The starting design is a 92-residue minibinder that sits with its first helix, its third strand and nearby loops against the target, a family IA HAD hydrolase from Bacillota. Every structure and outcome here is a computed prediction, not a measurement.

Target: MYQYVFFDLDGTLTDSQEGVLECVRYAIEAMGRPLPEDRNLLKFIGPPLQNSFMQYCGLSREEAQEALRLFREQYVPVGQFKNRPAPGIADMMGRLKARGLTLALASSKAESQCVSICERFGFAPHLAVIAGSSESRDQSKADVIREAMARLGLTDPRRALMVGDRKYDVEGAGACGMDCAGVEFFGYAPPGELEAAGAVTVVGTVAELEAFILAHSGADT

Starting design: MSYEVDEETIKFLREVLKIEKAVRDLNLSPEEAFEEMKARLKKLLEEFPDFEASLKLKEDKDGNAFIILYVRKDGGLKIVQQLIPFHRRRRQ

Modelled complex:
Amino acid sequence: MYQYVFFDLDGTLTDSQEGVLECVRYAIEAMGRPLPEDRNLLKFIGPPLQNSFMQYCGLSREEAQEALRLFREQYVPVGQFKNRPAPGIADMMGRLKARGLTLALASSKAESQCVSICERFGFAPHLAVIAGSSESRDQSKADVIREAMARLGLTDPRRALMVGDRKYDVEGAGACGMDCAGVEFFGYAPPGELEAAGAVTVVGTVAELEAFILAHSGADT
Amino acid sequence: MSYEVDEETIKFLREVLKIEKAVRDLNLSPEEAFEEMKARLKKLLEEFPDFEASLKLKEDKDGNAFIILYVRKDGGLKIVQQLIPFHRRRRQ
Repeated sequence: MYQYVFFDLDGTLTDSQEGVLECVRYAIEAMGRPLPEDRNLLKFIGPPLQNSFMQYCGLSREEAQEALRLFREQYVPVGQFKNRPAPGIADMMGRLKARGLTLALASSKAESQCVSICERFGFAPHLAVIAGSSESRDQSKADVIREAMARLGLTDPRRALMVGDRKYDVEGAGACGMDCAGVEFFGYAPPGELEAAGAVTVVGTVAELEAFILAHSGADT
Repeated sequence: MSYEVDEETIKFLREVLKIEKAVRDLNLSPEEAFEEMKARLKKLLEEFPDFEASLKLKEDKDGNAFIILYVRKDGGLKIVQQLIPFHRRRRQ
């Protein structure tokens, strides 16, 4: 069964949508640009913000860099305080580790940001690896998962379970031959998205996630 | 209800961002920038006695340097904030 659990960050371990979207709106308005439709604003959650500013707001790369600066000016002193861990998730991670599971982060968010967030919310002591994306190279979710596997010395992806909240997590895990459990803690994904992508289960609470992991882990009762 | 942050914390973090920008504009090596950030943060903390703060210099997987700021305020607020990464100076 599973001996490793890989977690996504935004929408899985943390609820970051409110703070991020408020600061995206601030940056777009400060640039003098119209806000995109709400459905496109939600797409800012997950991918690199620079790419989203270019794609959904029509900004040049240079304009997107300015939007990022404005975003950060609001996010650091104000917006970050709306970022919250999923209730009880750090305690669950501690219990899974105590059962002998190896835990890792695999996120498309820049790795330096992943490190700071995991330290802030008490996840870092439970994680053997914090794998985020490169700030200088493009990486797919599958690339980040493969790097986390390599850092762990894990060669057989069937020994690991990815946990994520969007189809990109399910698809990225699938590209690596790894099962993915979907979580719907914060409602980021459209209904049915995780199932359609091939998640091995979809759960709505941290308790349900923990029960699934324990039932399918390599630890004997 | 809504998560709130007090004005003193907002003010402190805005001052940290000003320090970050000023140090980045000096175009120093990561190690020199880290020491300069520490020195300026130490001075800032004299004006904010309810705050404790420290820095760590780290490298990402591609060798790019970044700094993590750790902040506590008396009464339990905990802030861990990544400061904007910078690349190591290259000779080629």

The binder's Y3, V5, I10, L13, L17 and I79 cover a hydrophobic patch formed by target V76, P77, V78 and F81. Its third strand runs past target S112 and S116, and its K61 and D62 meet the target loop around S134 and R137.

Binder E20, in the first helix, forms a salt bridge with target R72, while I68, in the second strand, has no consistent target contact. Would E20P/I68V make the binder better?

Result: Probably not; it looks far worse, and no reliable pose emerges. Proline removes the charge and probably distorts the helix, though the effects of the two replacements cannot be separated.

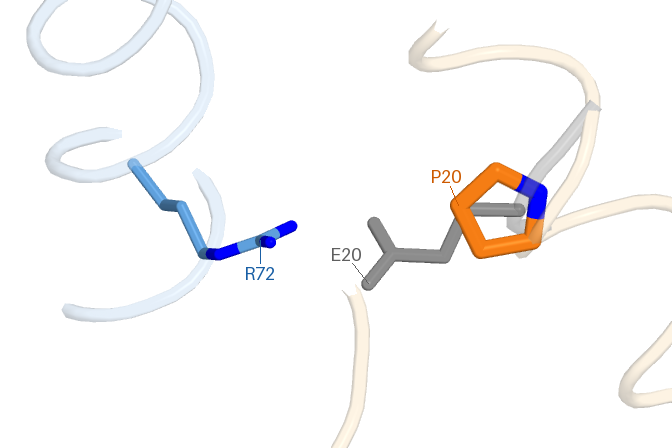
E20P beside target R72, with the old side chain gray, the new one orange and target residues blue. Throughout, dashed lines are the polar contacts of just the one model drawn; some don't hold up in repeat predictions, and the text doesn't count them.

Binder Y3, in the opening loop, rests on target F81. Is Y3V a gain, a loss or a wash?

Result: A predicted loss, with the binder's placement now uncertain. Valine may be too short to stand in for an aromatic ring against F81.

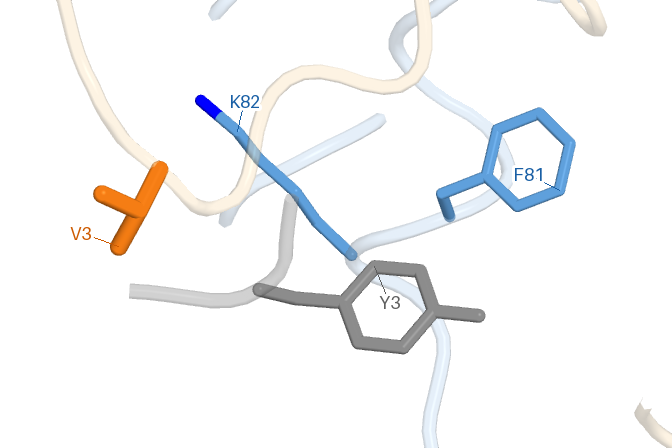
Y3V with target F81 and K82.

Binder I68 has no regular partner on the target. Up, down or flat: where does predicted binding go after I68N?

Result: Up, and this variant becomes the working design. N68 just grazes target S112. A polar amide plausibly suits that serine better than isoleucine does, though so light a contact explains little.

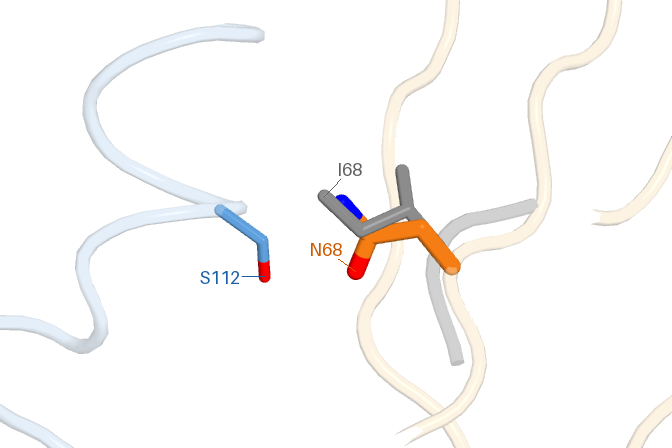
I68N with target S112.

Binder T9, in the first helix, makes no lasting target contact, and V80, in the third strand, now leans on target S112. Would T9V/V80A improve the binder?

Result: Probably not; it looks about unchanged, and neither replacement is kept. V9 reaches target F81, A80 makes a backbone hydrogen bond to target S116, and binder K78 gains a salt bridge with target E119. These may merely offset the packing given up at position 80.

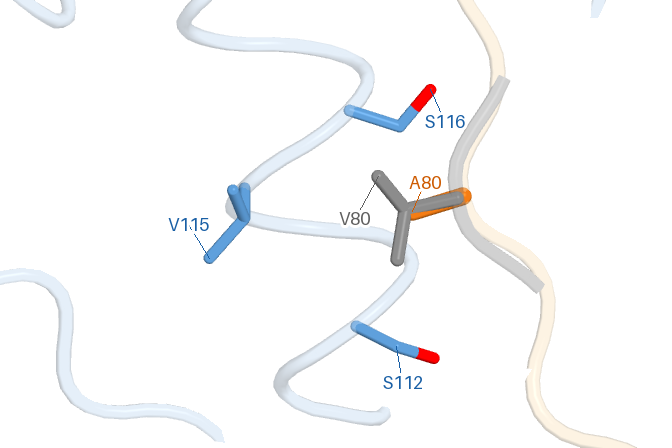
V80A with target S112, V115 and S116.

Binder L83, in the third strand, only brushes target R72. A quick check on L83G: gain, loss or wash?

Result: A large predicted loss, with no dependable pose. Leucine probably supports the binder's own fold, whereas glycine removes its bulk and loosens the strand.

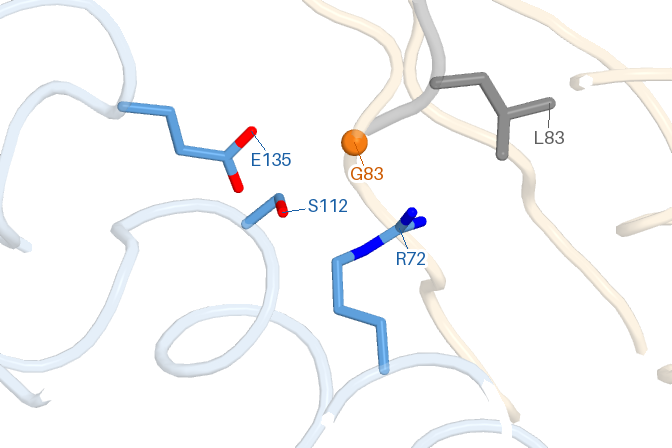
L83G with target R72, S112 and E135.

Binder Q81, in the third strand, lies against target V76. Is predicted binding up, down or flat after Q81I?

Result: Sharply down. I81 still touches V76, so the contacts do not explain the drop. The polar tip may matter, since Q81 hydrogen-bonds to target Q80 in the starting design.

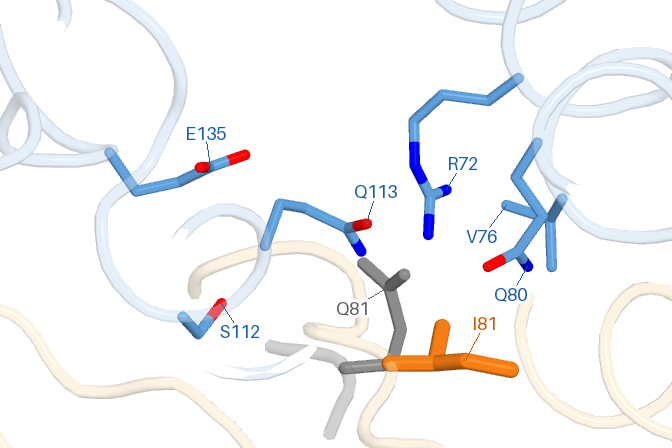
Q81I with target residues including R72, V76 and Q80.

Binder S2, in the opening loop, has no stable contact with the target. Would S2A make the binder better?

Result: Probably not; it looks much the same, and S2 stays. Alanine finds no partner either, suggesting that this position contributes little.

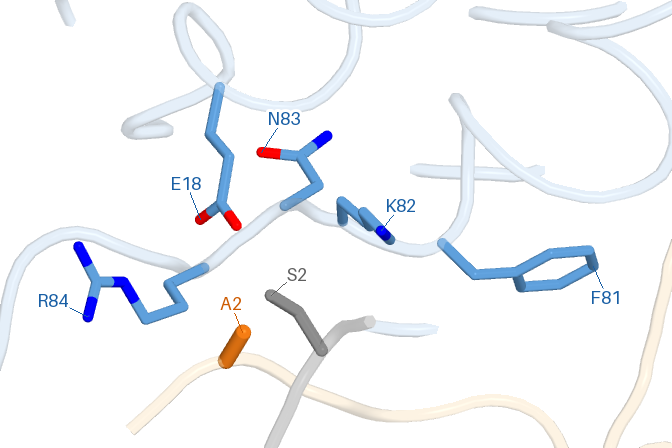
S2A with target residues including F81, K82 and N83.

Binder R14, in the first helix, rests against target P77, and Q81 against target V76. Is R14P/Q81R a gain, a loss or a wash?

Result: A large predicted loss, and the binder cannot be placed with confidence. Proline may break the helix, and arginine may fit poorly near the positive target R72. Either or both could be responsible.

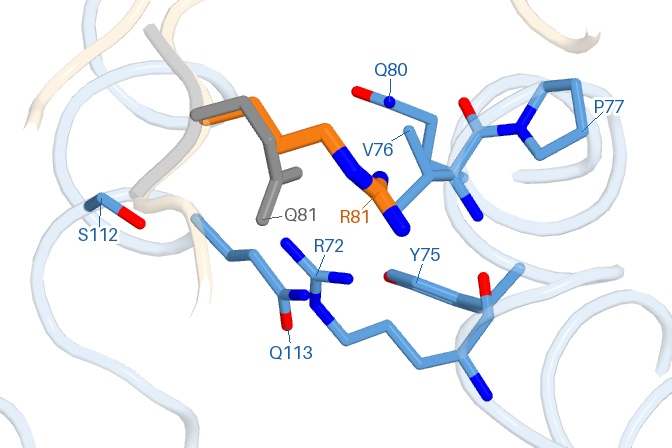
Q81R with target residues including R72, V76 and Q80.

Binder Q82, in the third strand, makes backbone hydrogen bonds to target R72 and S112 and touches target E135. Up, down or flat: what is predicted for Q82P?

Result: Up, so Q82P joins I68N in the working design. P82 keeps the backbone bond to R72, loses the one to S112 and nestles against target Q113 and E135, while binder Q81 regains its hydrogen bond to target Q80. Proline often disrupts strands, but here it may fix a backbone shape that suits the target.

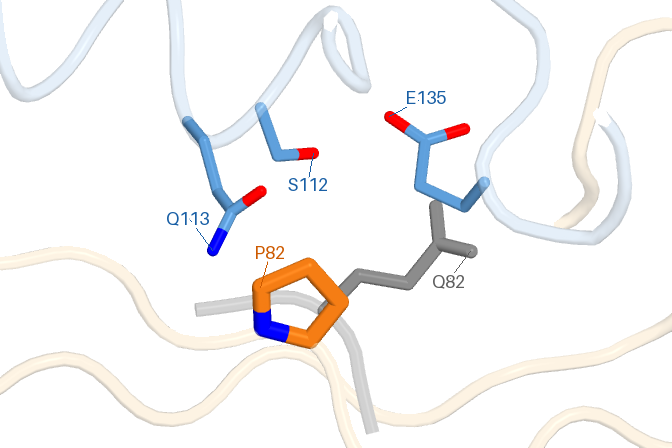
Q82P with target S112, Q113 and E135.

Binder F66, in the second strand, presses on target E135. Would F66S improve the binder?

Result: Probably not; it looks worse. S66 still touches E135, but binder D60 loses its hydrogen bond to target S136, and binder D62 loses its packing and salt bridge with target R137. The ring may help position the neighboring binder loop.

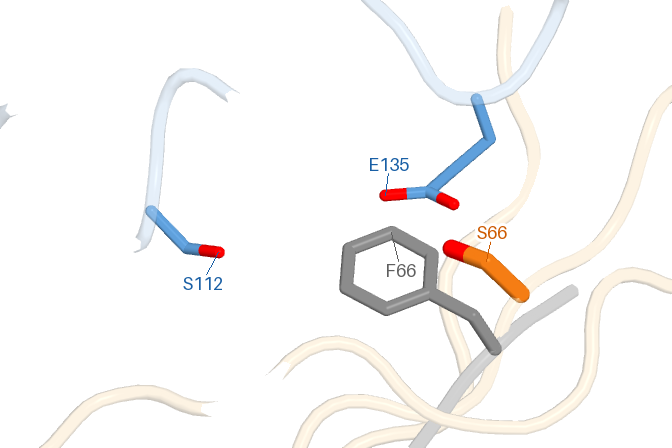
F66S with target S112 and E135.

In the first helix, binder L13 touches target P77 and F81, while K21 has no regular target partner. A quick check on L13F/K21R: gain, loss or wash?

Result: A predicted gain, and both replacements enter the working design. F13 spans target V76, P77 and F81, while R21 remains unengaged. Elsewhere, binder D60 hydrogen-bonds to the backbone of target S136, and binder I84 settles against that serine. Fuller coverage of the hydrophobic patch is a plausible reason, but neither replacement is tested alone.

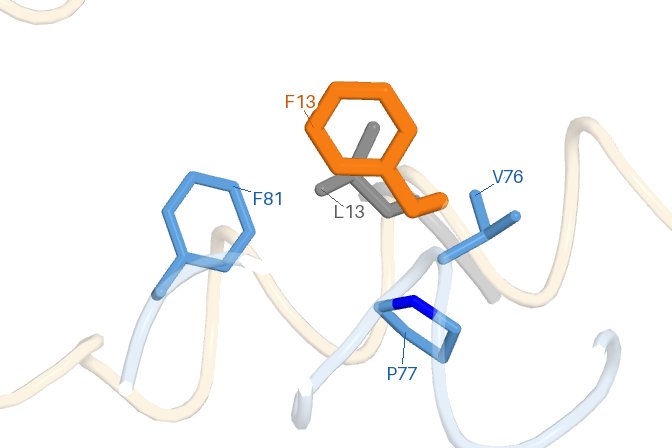
L13F with target V76, P77 and F81.

Binder F66 still sits against target E135. Is predicted binding up, down or flat after F66W?

Result: Far down. W66 holds no consistent target contact, binder D60 loses its hydrogen bond and packing with target S134, and binder I10 leaves target P77. With serine and tryptophan both faring worse, this position seems to need something close to phenylalanine's size and shape.

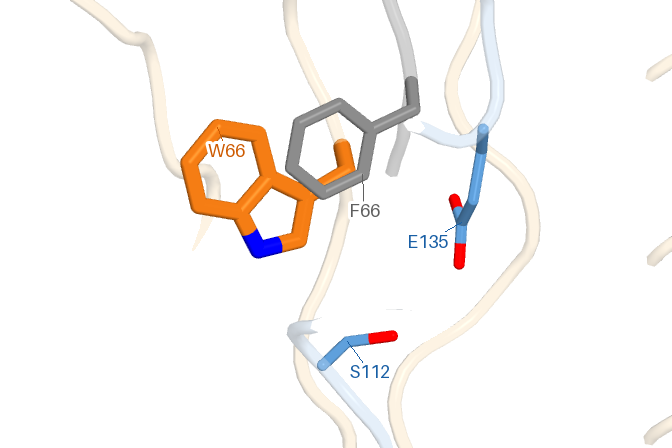
F66W with target S112 and E135.

Binder D62, in a loop, lies against target R137 and forms a salt bridge with it. Would D62Y make the binder better?

Result: Probably not; it looks worse. Y62 touches target S134, R137 and Q139 and hydrogen-bonds to Q139, while binder N64 takes over from I84 in packing against target S136. The broader contact apparently does not repay the lost charge pair.

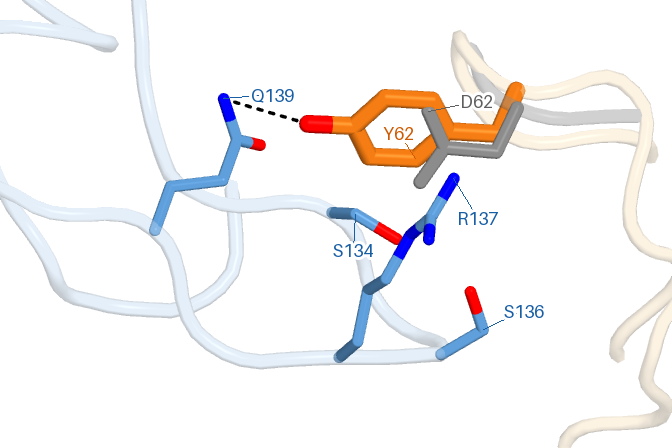
D62Y with target S134, S136, R137 and Q139.

Binder V5, in the opening loop, touches target F81. Is V5P a gain, a loss or a wash?

Result: A predicted wash, so V5 stays. P5 meets target V78 as well as F81, and binder E4 gains a salt bridge with target K82. However, binder I10 leaves target P77 and binder R14 loses a hydrogen bond to target Q74, so the changes may cancel.

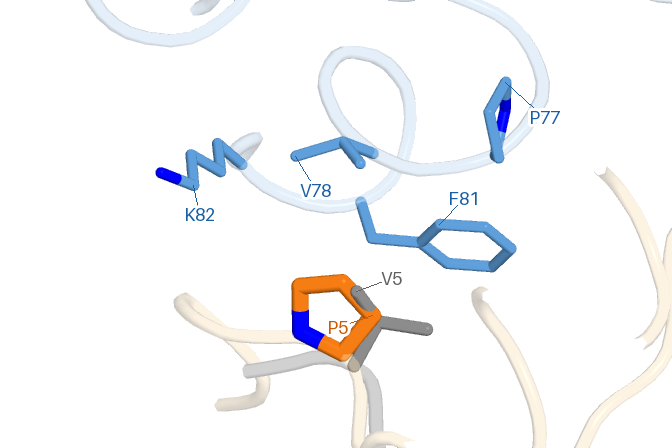
V5P with target P77, V78, F81 and K82.

Binder K78, in the third strand, only skims target S116 and E119. Up, down or flat: where does predicted binding go after K78I?

Result: Steeply down. I78 grazes target R120 and binder I79 meets target Q80, but binder R14 loses its bond to target Q74. Binder D60 also loses its packing with target S134 and its bond to the S136 backbone. Lysine's charge may complement the acidic E119 even without close contact.

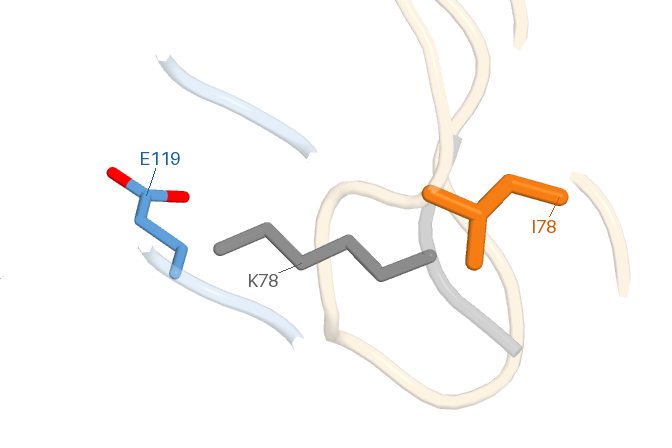
K78I with target E119.

The best design overall carries L13F/K21R/I68N/Q82P and is predicted to be far better than the starting design.

Final design: MSYEVDEETIKFFREVLKIERAVRDLNLSPEEAFEEMKARLKKLLEEFPDFEASLKLKEDKDGNAFINLYVRKDGGLKIVQPLIPFHRRRRQ

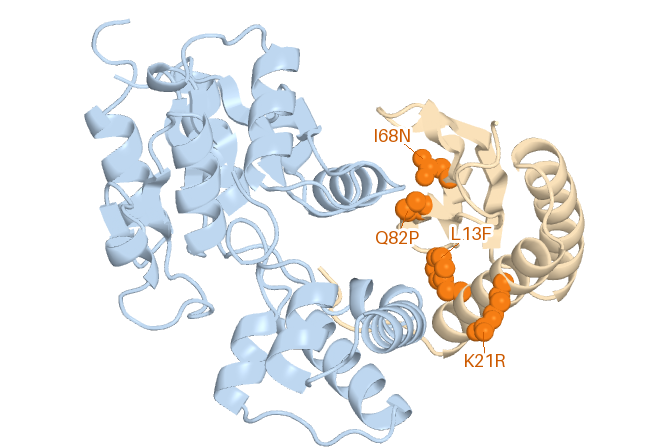
The final complex, with the target pale blue, the binder pale orange and the side chains that differ from the start as orange spheres.

Against this target, the predictions favor broad hydrophobic cover for its V76, P77, V78 and F81, supplied by binder V5, I10, F13, L17 and I79. At the edge, binder position 3, which ends up against target N83, does better with tyrosine than valine. The support for F13 comes only from a variant that also carries R21.

Along the binder's strands, they favor polar amides at 68 and 81, which hydrogen-bond to target S112 and Q80 in the final complex. They also favor proline at 82 against target Q113 and E135, phenylalanine at 66 against E135, and lysine at 78 near target E119. Acidic binder residues complete the interface: E20 pairs with target R72, D62 pairs with target R137, and D60 hydrogen-bonds to target S134 and S136.

In the binder, the predictions argue against isoleucine at 78 or 81, a much smaller or larger residue at 66, tyrosine at 62 and glycine at 83. Proline within the first helix also looks risky, although it appears only alongside other replacements. Added contacts do not by themselves improve predicted binding, and a residue that hardly touches the target can still be worth keeping.